The target is the enterocin immunity protein from Lactobacillus helveticus, or possibly one domain of it. Its site is a mostly helical surface with a mix of nonpolar, polar and charged side chains, and the binder was a nanobody of 119 residues.

Target sequence: MYQEDKNDLKIWLLNNITDLLVDKNTKPEERKVLLNAKHQLETGESANYVCNLIRVGLDPLSWQSKLSKGVTKFHYEIANGARPVSHQGGHLAVQLWA

Starting nanobody: QVKLEESGGGLVQAGRSLRLSCAASEHISRFAAMGWFRQAPGKERESVAVIIDFIDLISYADSVKGRFTISRDNAKKTLYLQMNSLKPEDTAVYYCAAYRRGNRGELSWGQGTQVTVSS

Modelled complex:
């Protein structure tokens, strides 16, 4: 996966989104962001663009402390490691920062 | 570079209303998300109200829900915060913030406007 394969990022995104959409703890506002992201991926939008949509959609909810635990983890991964523009040398990685 | 300028702050008695304005250097349609934050002395900055335009979502902090209303006027390039039933606890510097649309947008901030609510 760390080979810059855009298909791998798209699959990773869809798997996480699907898992969170069936998670009963995912909140209605979070579902709106996730459903929009899923739709964009399914209609052919690039994985990099969709990562940015997810970040922009979830950042405001995070500012209000409205993210569920599962979505908080996904949001953090998007912000810090799941995108090809990672400052860690371009590999997709899960990193924990504040 | 986006410029955001807040206005409409001031001293107001508890129970009264104020309307804050945030003038943007660009058309409001250029933003994917925008909102209002506040910071009281000795406290961390907190989010008050947000618009997430591309999913038609407006969300409020619990402490202001039902009292504050966020809105916008695209023709005037202005974001508003209508603040009703003000309480002394609402005393803070209020900031406007916005994300531009696109693949990589950073959050832009205004300079802030002081709101002081006297009992």
């Amino acid at each position: 996966m760390y080979q810059e394969d855009k298909n791998d990022l798209k699959i990773w995104l869809l798997n996480n989104i699907t898992d969170l959409l069936v998670d009963k703890n995912t909140k209605p506002e979070e579902r709106k962001v996730l459903l929009n992201a899923k739709h964009q991926l399914e209609t052919g939008e690039s994985a990099n663009y969709v990562c940015n949509l997810i970040r922009v959609g979830l950042d405001p909810l995070s500012w209000q402390s409205k993210l569920s635990k599962g979505v908080t983890k996904f949001h953090y991964e998007i912000a810090n490691g799941a995108r090809p523009v990672s400052h860690q040398g371009g590999h997709l990685a899960v990193q924990l920062w504040a | 570079q986006v410029k955001l300028e807040e206005s409409g702050g001031g001293l107001v008695q508890a129970g009264r209303s104020l309307r804050l304005s945030c003038a943007a250097s660009e058309h409001i349609s250029r933003f994917a998300a925008m909102g209002w934050f506040r910071q009281a002395p000795g406290k961390e900055r907190e989010s008050v109200a947000v618009i997430i335009d591309f999913i038609d979502l407006i969300s409020y902090a619990d402490s202001v829900k039902g009292r504050f209303t966020i809105s916008r006027d695209n023709a005037k390039k202005t974001l508003y915060l209508q603040m009703n039933s003000l309480k002394p606890e609402d005393t803070a510097v209020y900031y406007c913030a916005a994300y531009r649309r696109g693949n990589r947008g950073e959050l832009s901030w205004g300079q802030g406007t002081q709101v002081t609510v006297s009992s």

All structures and binding effects described here were inferred by computation, and none was observed experimentally. Numbering is sequential along each chain and follows no antibody scheme.

In the starting model, the nanobody's CDR2 lay across target residues E29 to N36 and L53 to P60, CDR3 reached N52 to W63, and the framework met W63, Q64 and K66. Each variant was made from the working design, meaning the best design up to that point, and compared with it. Changes were always in the nanobody, and the residues they touched are the target's unless stated otherwise.

The first variant changed G to R at position 105 in CDR3, where the glycine backbone had hydrogen bonded to R55. The score was essentially unchanged, and glycine stayed. The arginine only grazed R55, so its long side chain apparently added little.

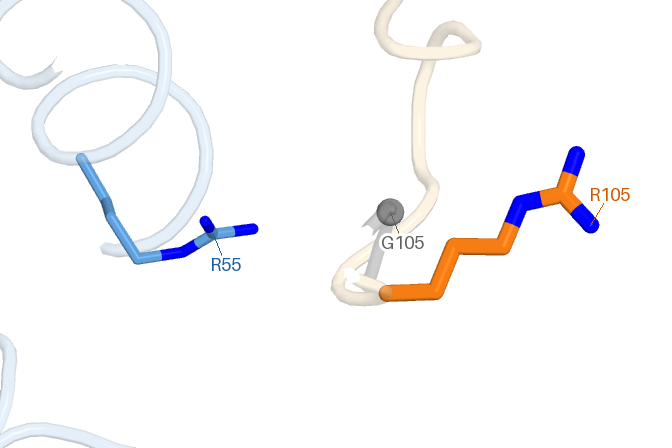
G to R at position 105 beside R55, with the old side chain in gray, the new one in orange and target residues in blue. The close-ups each come from a single predicted structure, whose polar contacts are dashed; the discussion ignores those that don't recur across predictions.

Next came I to Y at position 52 in CDR2, where isoleucine had rested against G57 and P60. This was far inferior by the score and was dropped. The variant could not be placed reliably on the target, perhaps because a large ring did not fit so close to the helix.

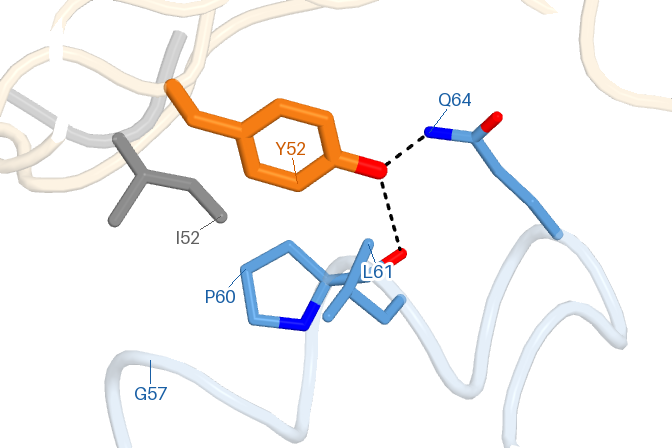
I to Y at position 52, with target G57, P60, L61 and Q64.

In CDR1, A to T at position 32 replaced an alanine that had only brushed V56. The computed effect was about neutral, and the change was not kept. Threonine reached V56 no better, and the backbone hydrogen bond from nanobody G105 to R55 disappeared at no evident cost.

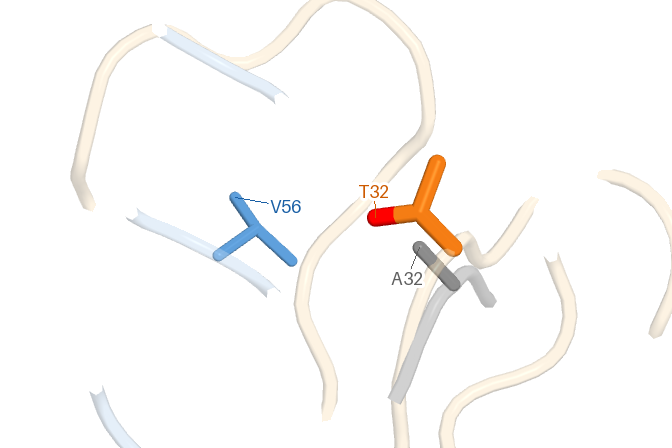
A to T at position 32, with target V56.

R to V at position 101 altered a CDR3 residue that had no consistent contact with the target. The change was computed to be favorable and entered the working design. Valine nestled among Y49, N52, L53 and V56. A compact nonpolar side chain probably suited this largely hydrophobic patch better than a flexible, charged one.

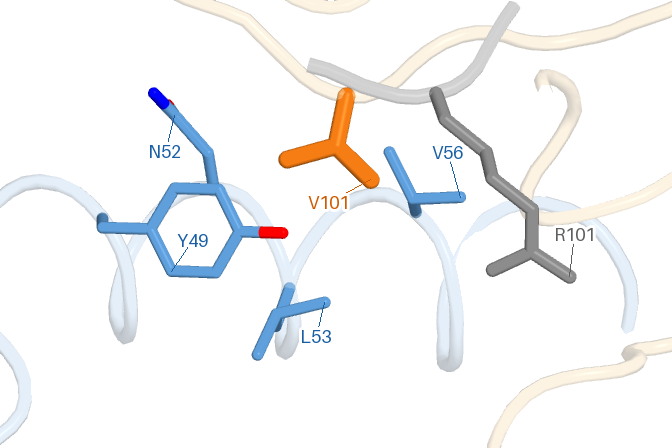
R to V at position 101, with target Y49, N52, L53 and V56.

The following variant carried I to R at position 55, where the CDR2 isoleucine had leaned on K32, V33 and N36. It was computed to be strongly unfavorable and was discarded. No reliable binding mode emerged. Arginine would have brought extra length and a positive charge next to K32, and either could have been responsible.

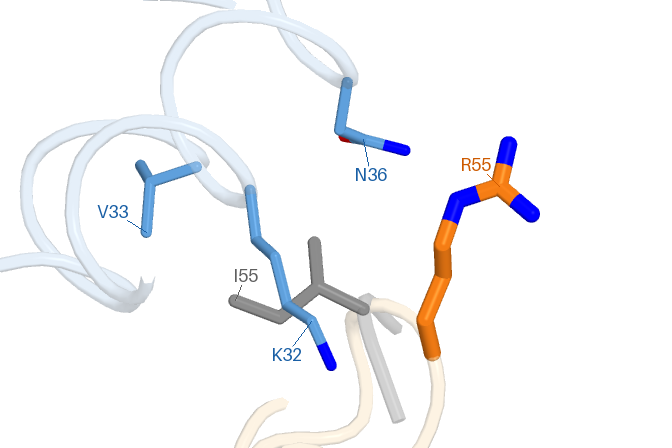
I to R at position 55, with the variant laid onto the earlier design's pose near target K32, V33 and N36.

Y to R at position 99 replaced a CDR3 tyrosine that had touched V56, D59 and W63 and hydrogen bonded to D59. By the score, the variant was inferior, so tyrosine remained. Arginine kept V56 and formed a salt bridge with D59, but it lost W63 and sat near the positive R55, while nanobody F54 lost G57. The salt bridge seemingly could not pay for the lost packing and the repulsion.

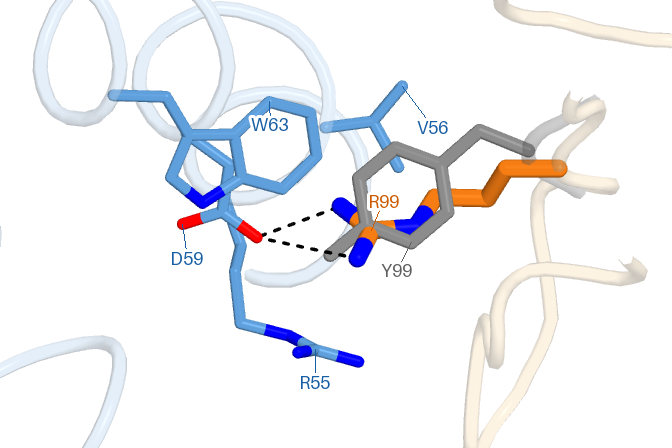
Y to R at position 99, with target R55, V56, D59 and W63.

With F to S at position 54, the residue in question was a CDR2 phenylalanine lying against N36, L53 and G57. The result was computed to be unfavorable and was set aside. Serine made no lasting contact, and nanobody V101 lost L53. The small side chain probably left bare a surface that the ring had covered.

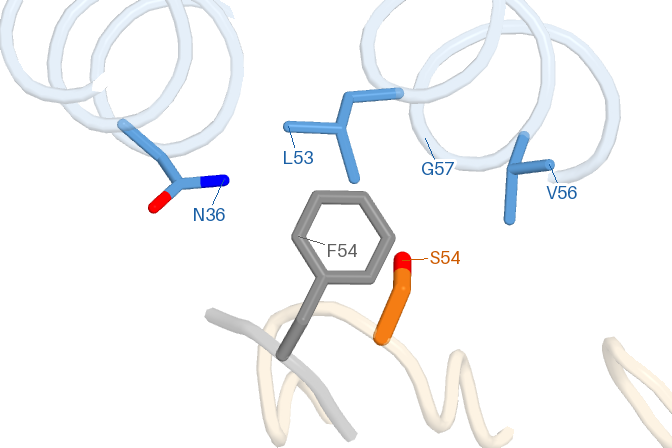
F to S at position 54, with target N36, L53, V56 and G57.

Another variant made the change I to V at position 55, the residue facing K32, V33 and N36. It proved superior by the score and became the working design. Valine kept all three contacts with one carbon fewer, and nanobody I52 gained L61. The shorter side chain may have let CDR2 settle more snugly.

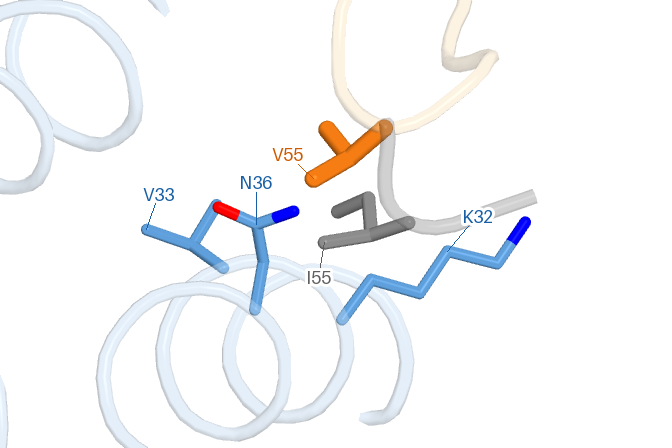
I to V at position 55, with target K32, V33 and N36.

V to I at position 50 lengthened a CDR2 side chain that had sat against P60. This was computed to be unfavorable, and valine was retained. Isoleucine added W63 and nanobody L57 gained L61, but nanobody N103 lost its backbone hydrogen bond to N52. The extra bulk may have shifted the binder, though the contacts gave no clear explanation.

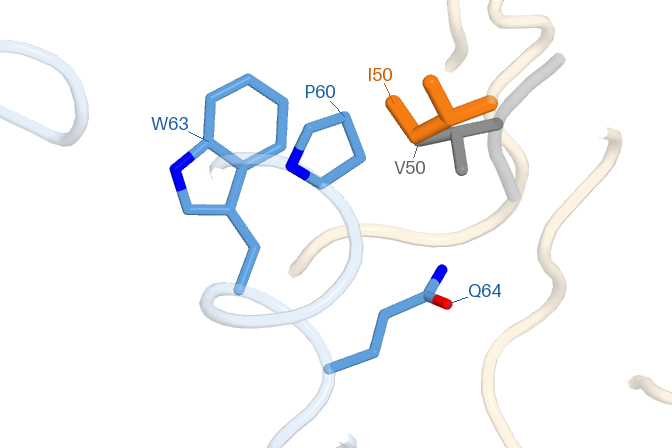
V to I at position 50, with target P60, W63 and Q64.

F to Y at position 54 added a hydroxyl to the ring that touched N36, L53 and G57. The computed effect was favorable, and the change was carried forward. Tyrosine preserved those contacts and formed a hydrogen bond to the backbone of L53. That bond was the likely source of the gain, since it came without sacrificing the ring's packing.

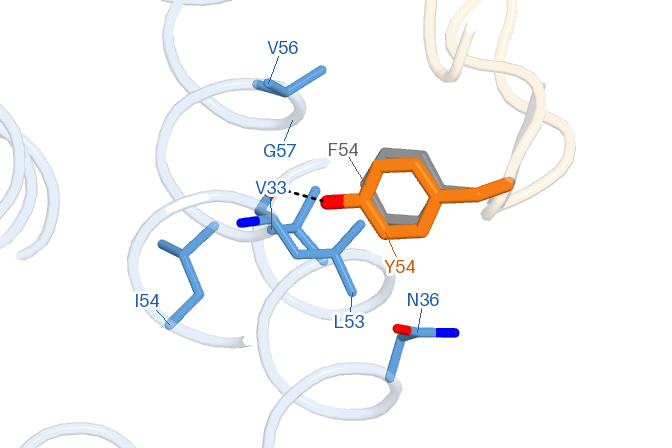
F to Y at position 54, with target V33, N36, L53, I54, V56 and G57.

Y to V at position 99 swapped out the tyrosine that spanned V56, D59 and W63. The variant came out inferior by the score and was not adopted. Valine touched only V56, presumably being too short to reach further, and had no polar group to offer D59.

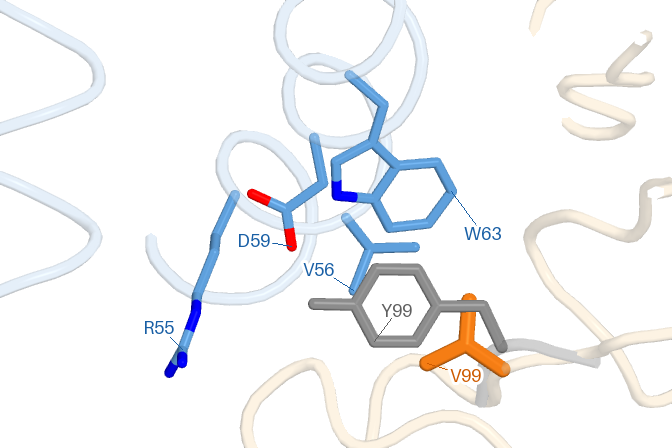
Y to V at position 99, with target R55, V56, D59 and W63.

In CDR2, L to M at position 57 replaced a leucine then in contact with E29 and L61. The change was computed to be unfavorable, so leucine stayed. Methionine held only E29, and nanobody I52 also lost L61. Leucine's branched shape may have fitted this corner better than a flexible, unbranched chain.

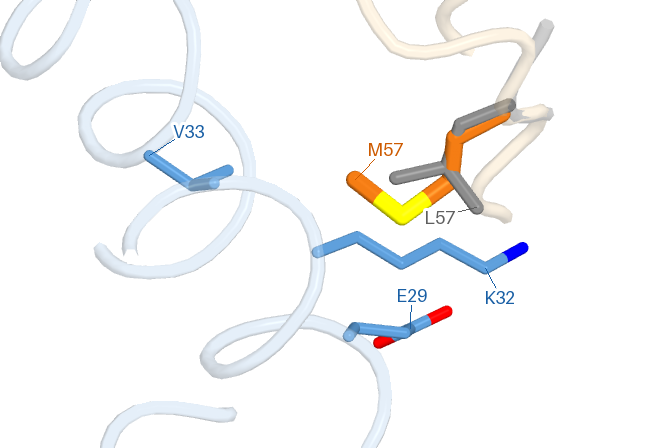
L to M at position 57, with the old binder laid onto the new pose near target E29, K32 and V33.

Y to K at position 54 exchanged the tyrosine that covered N36, L53 and G57 and bonded to the L53 backbone. It was far inferior by the score and was rejected. Lysine retained only L53. Elsewhere, nanobody I52 traded L61 for V56, V55 lost K32 and Y99 lost V56, although S59 gained a hydrogen bond to E29. Removing the ring and putting a charge beside nonpolar residues probably unsettled the wider interface.

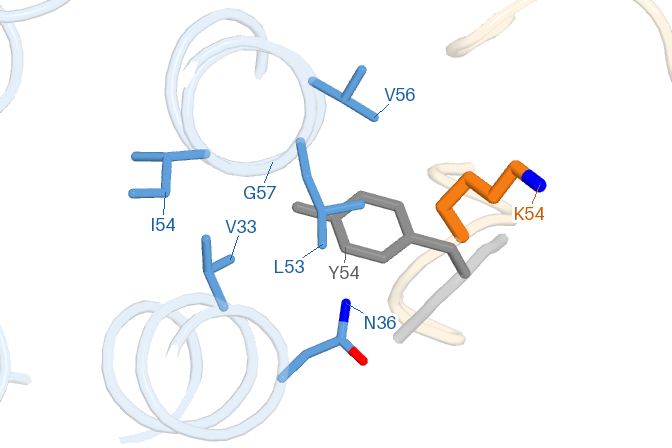
Y to K at position 54, with target V33, N36, L53, I54, V56 and G57.

The same tyrosine, with the same contacts, was the subject of Y to L at position 54. This was computed to be unfavorable, leaving the working design as it was. Leucine touched only L53 and made no hydrogen bond, and nanobody I52 lost G57. Hydrophobicity alone appeared insufficient without the reach of an aromatic ring.

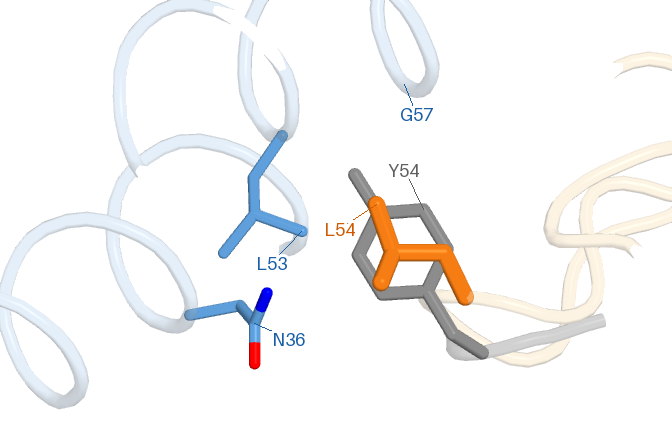
Y to L at position 54, with the old binder laid onto the new pose near target N36, L53 and G57.

A to L at position 33 enlarged a CDR1 residue that had been in marginal contact with V56. By the score it was inferior, and alanine was kept. Leucine did reach V56 and P60, but nanobody I52 lost L61, Y99 lost its packing against D59 and V101 lost N52. The larger side chain may have crowded its neighbors out of position.

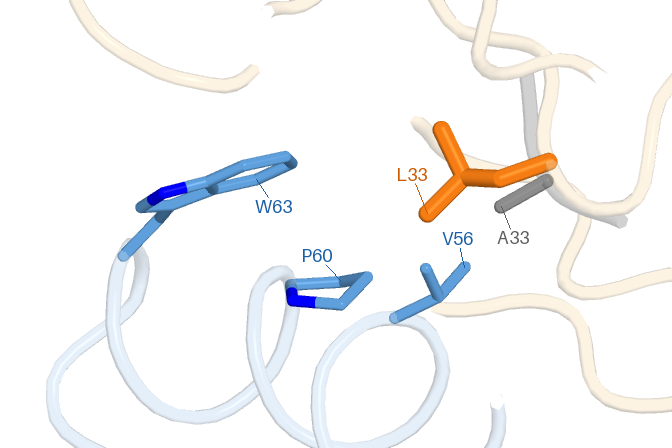
A to L at position 33, with target V56, P60 and W63.

Y to N at position 99 replaced the ring lying against V56, D59 and W63 with a small amide. The variant was computed to be unfavorable and went no further. Asparagine still hydrogen bonded to D59 and touched W63, but lost V56. Nanobody F31 gained L53 and A33 gained P60 and W63, while I52 lost G57 and L61 and V101 lost N52. Taken with the arginine and valine variants, this suggested that the position needed broad packing as well as a partner for D59.

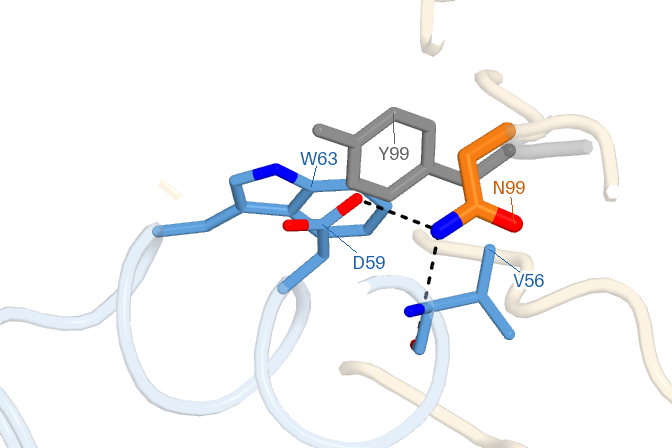
Y to N at position 99, with the old binder laid onto the new pose near target V56, D59 and W63.

G to L at position 105 added a side chain where glycine by then only skimmed R55. The variant was superior by the score and took over as the working design. Leucine lay against N52, R55 and V56, although nanobody Y99 lost W63. A branched nonpolar group could plausibly cover V56 and the carbon stem of R55 without the like charge that arginine had brought, though arginine had been tested in an earlier design.

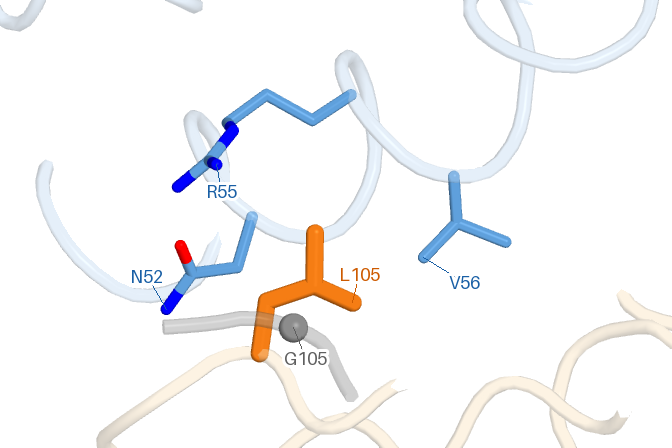
G to L at position 105, with target N52, R55 and V56.

L to P at position 57 replaced the leucine, which now rested on E29 and K32. The computed effect was strongly unfavorable, and the change was dropped. Proline made no stable contact, and nanobody S47 lost Q64, I52 lost L61 and Y54 lost G57, while N103 gained a backbone hydrogen bond to N48. Proline restricts the backbone and lacks an amide hydrogen, so it may have distorted CDR2.

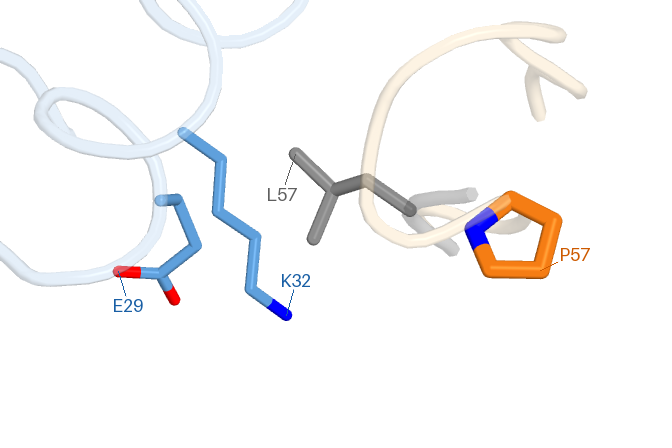
L to P at position 57, with target E29 and K32.

The best design overall carried four changes: R to V at position 101, I to V at position 55, F to Y at position 54 and G to L at position 105. It was far superior to the starting nanobody by the score, and its interface was predicted with confidence.

Final nanobody: QVKLEESGGGLVQAGRSLRLSCAASEHISRFAAMGWFRQAPGKERESVAVIIDYVDLISYADSVKGRFTISRDNAKKTLYLQMNSLKPEDTAVYYCAAYRVGNRLELSWGQGTQVTVSS

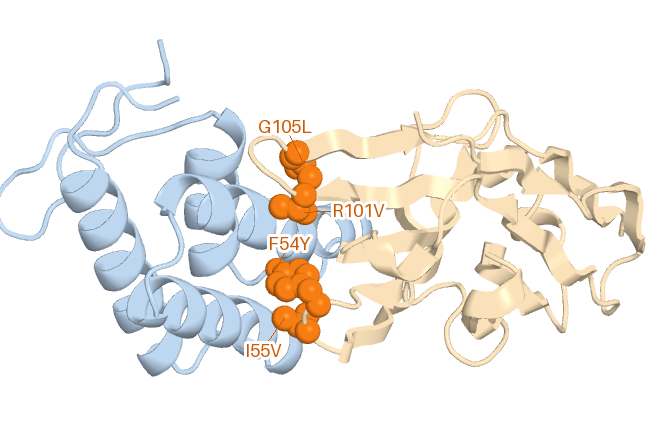
The whole final complex, with the target in pale blue, the binder in pale orange and the side chains that differ from the start as orange spheres.

For this target, the predictions favored compact nonpolar side chains in CDR3, with valine at 101 and leucine at 105 covering the patch around target N52 and V56. They favored tyrosine at 54, bonded to the L53 backbone, and at 99, combining packing with a hydrogen bond to D59. In CDR2 they preferred closely fitted aliphatic residues: valine at 50 and isoleucine at 52 over P60, valine at 55 against K32, V33 and N36, and leucine at 57 beside E29. Nanobody F37, S47, S59, Y60, G102 and N103 also contributed to the modelled interface but were never varied.

The predictions argued against extra bulk at 33, 50 and 52, positive charge at 54, 55 and 99, nonaromatic replacements for either tyrosine, and methionine or proline at 57. New contacts tended to be favored when they left most of the surrounding fit intact.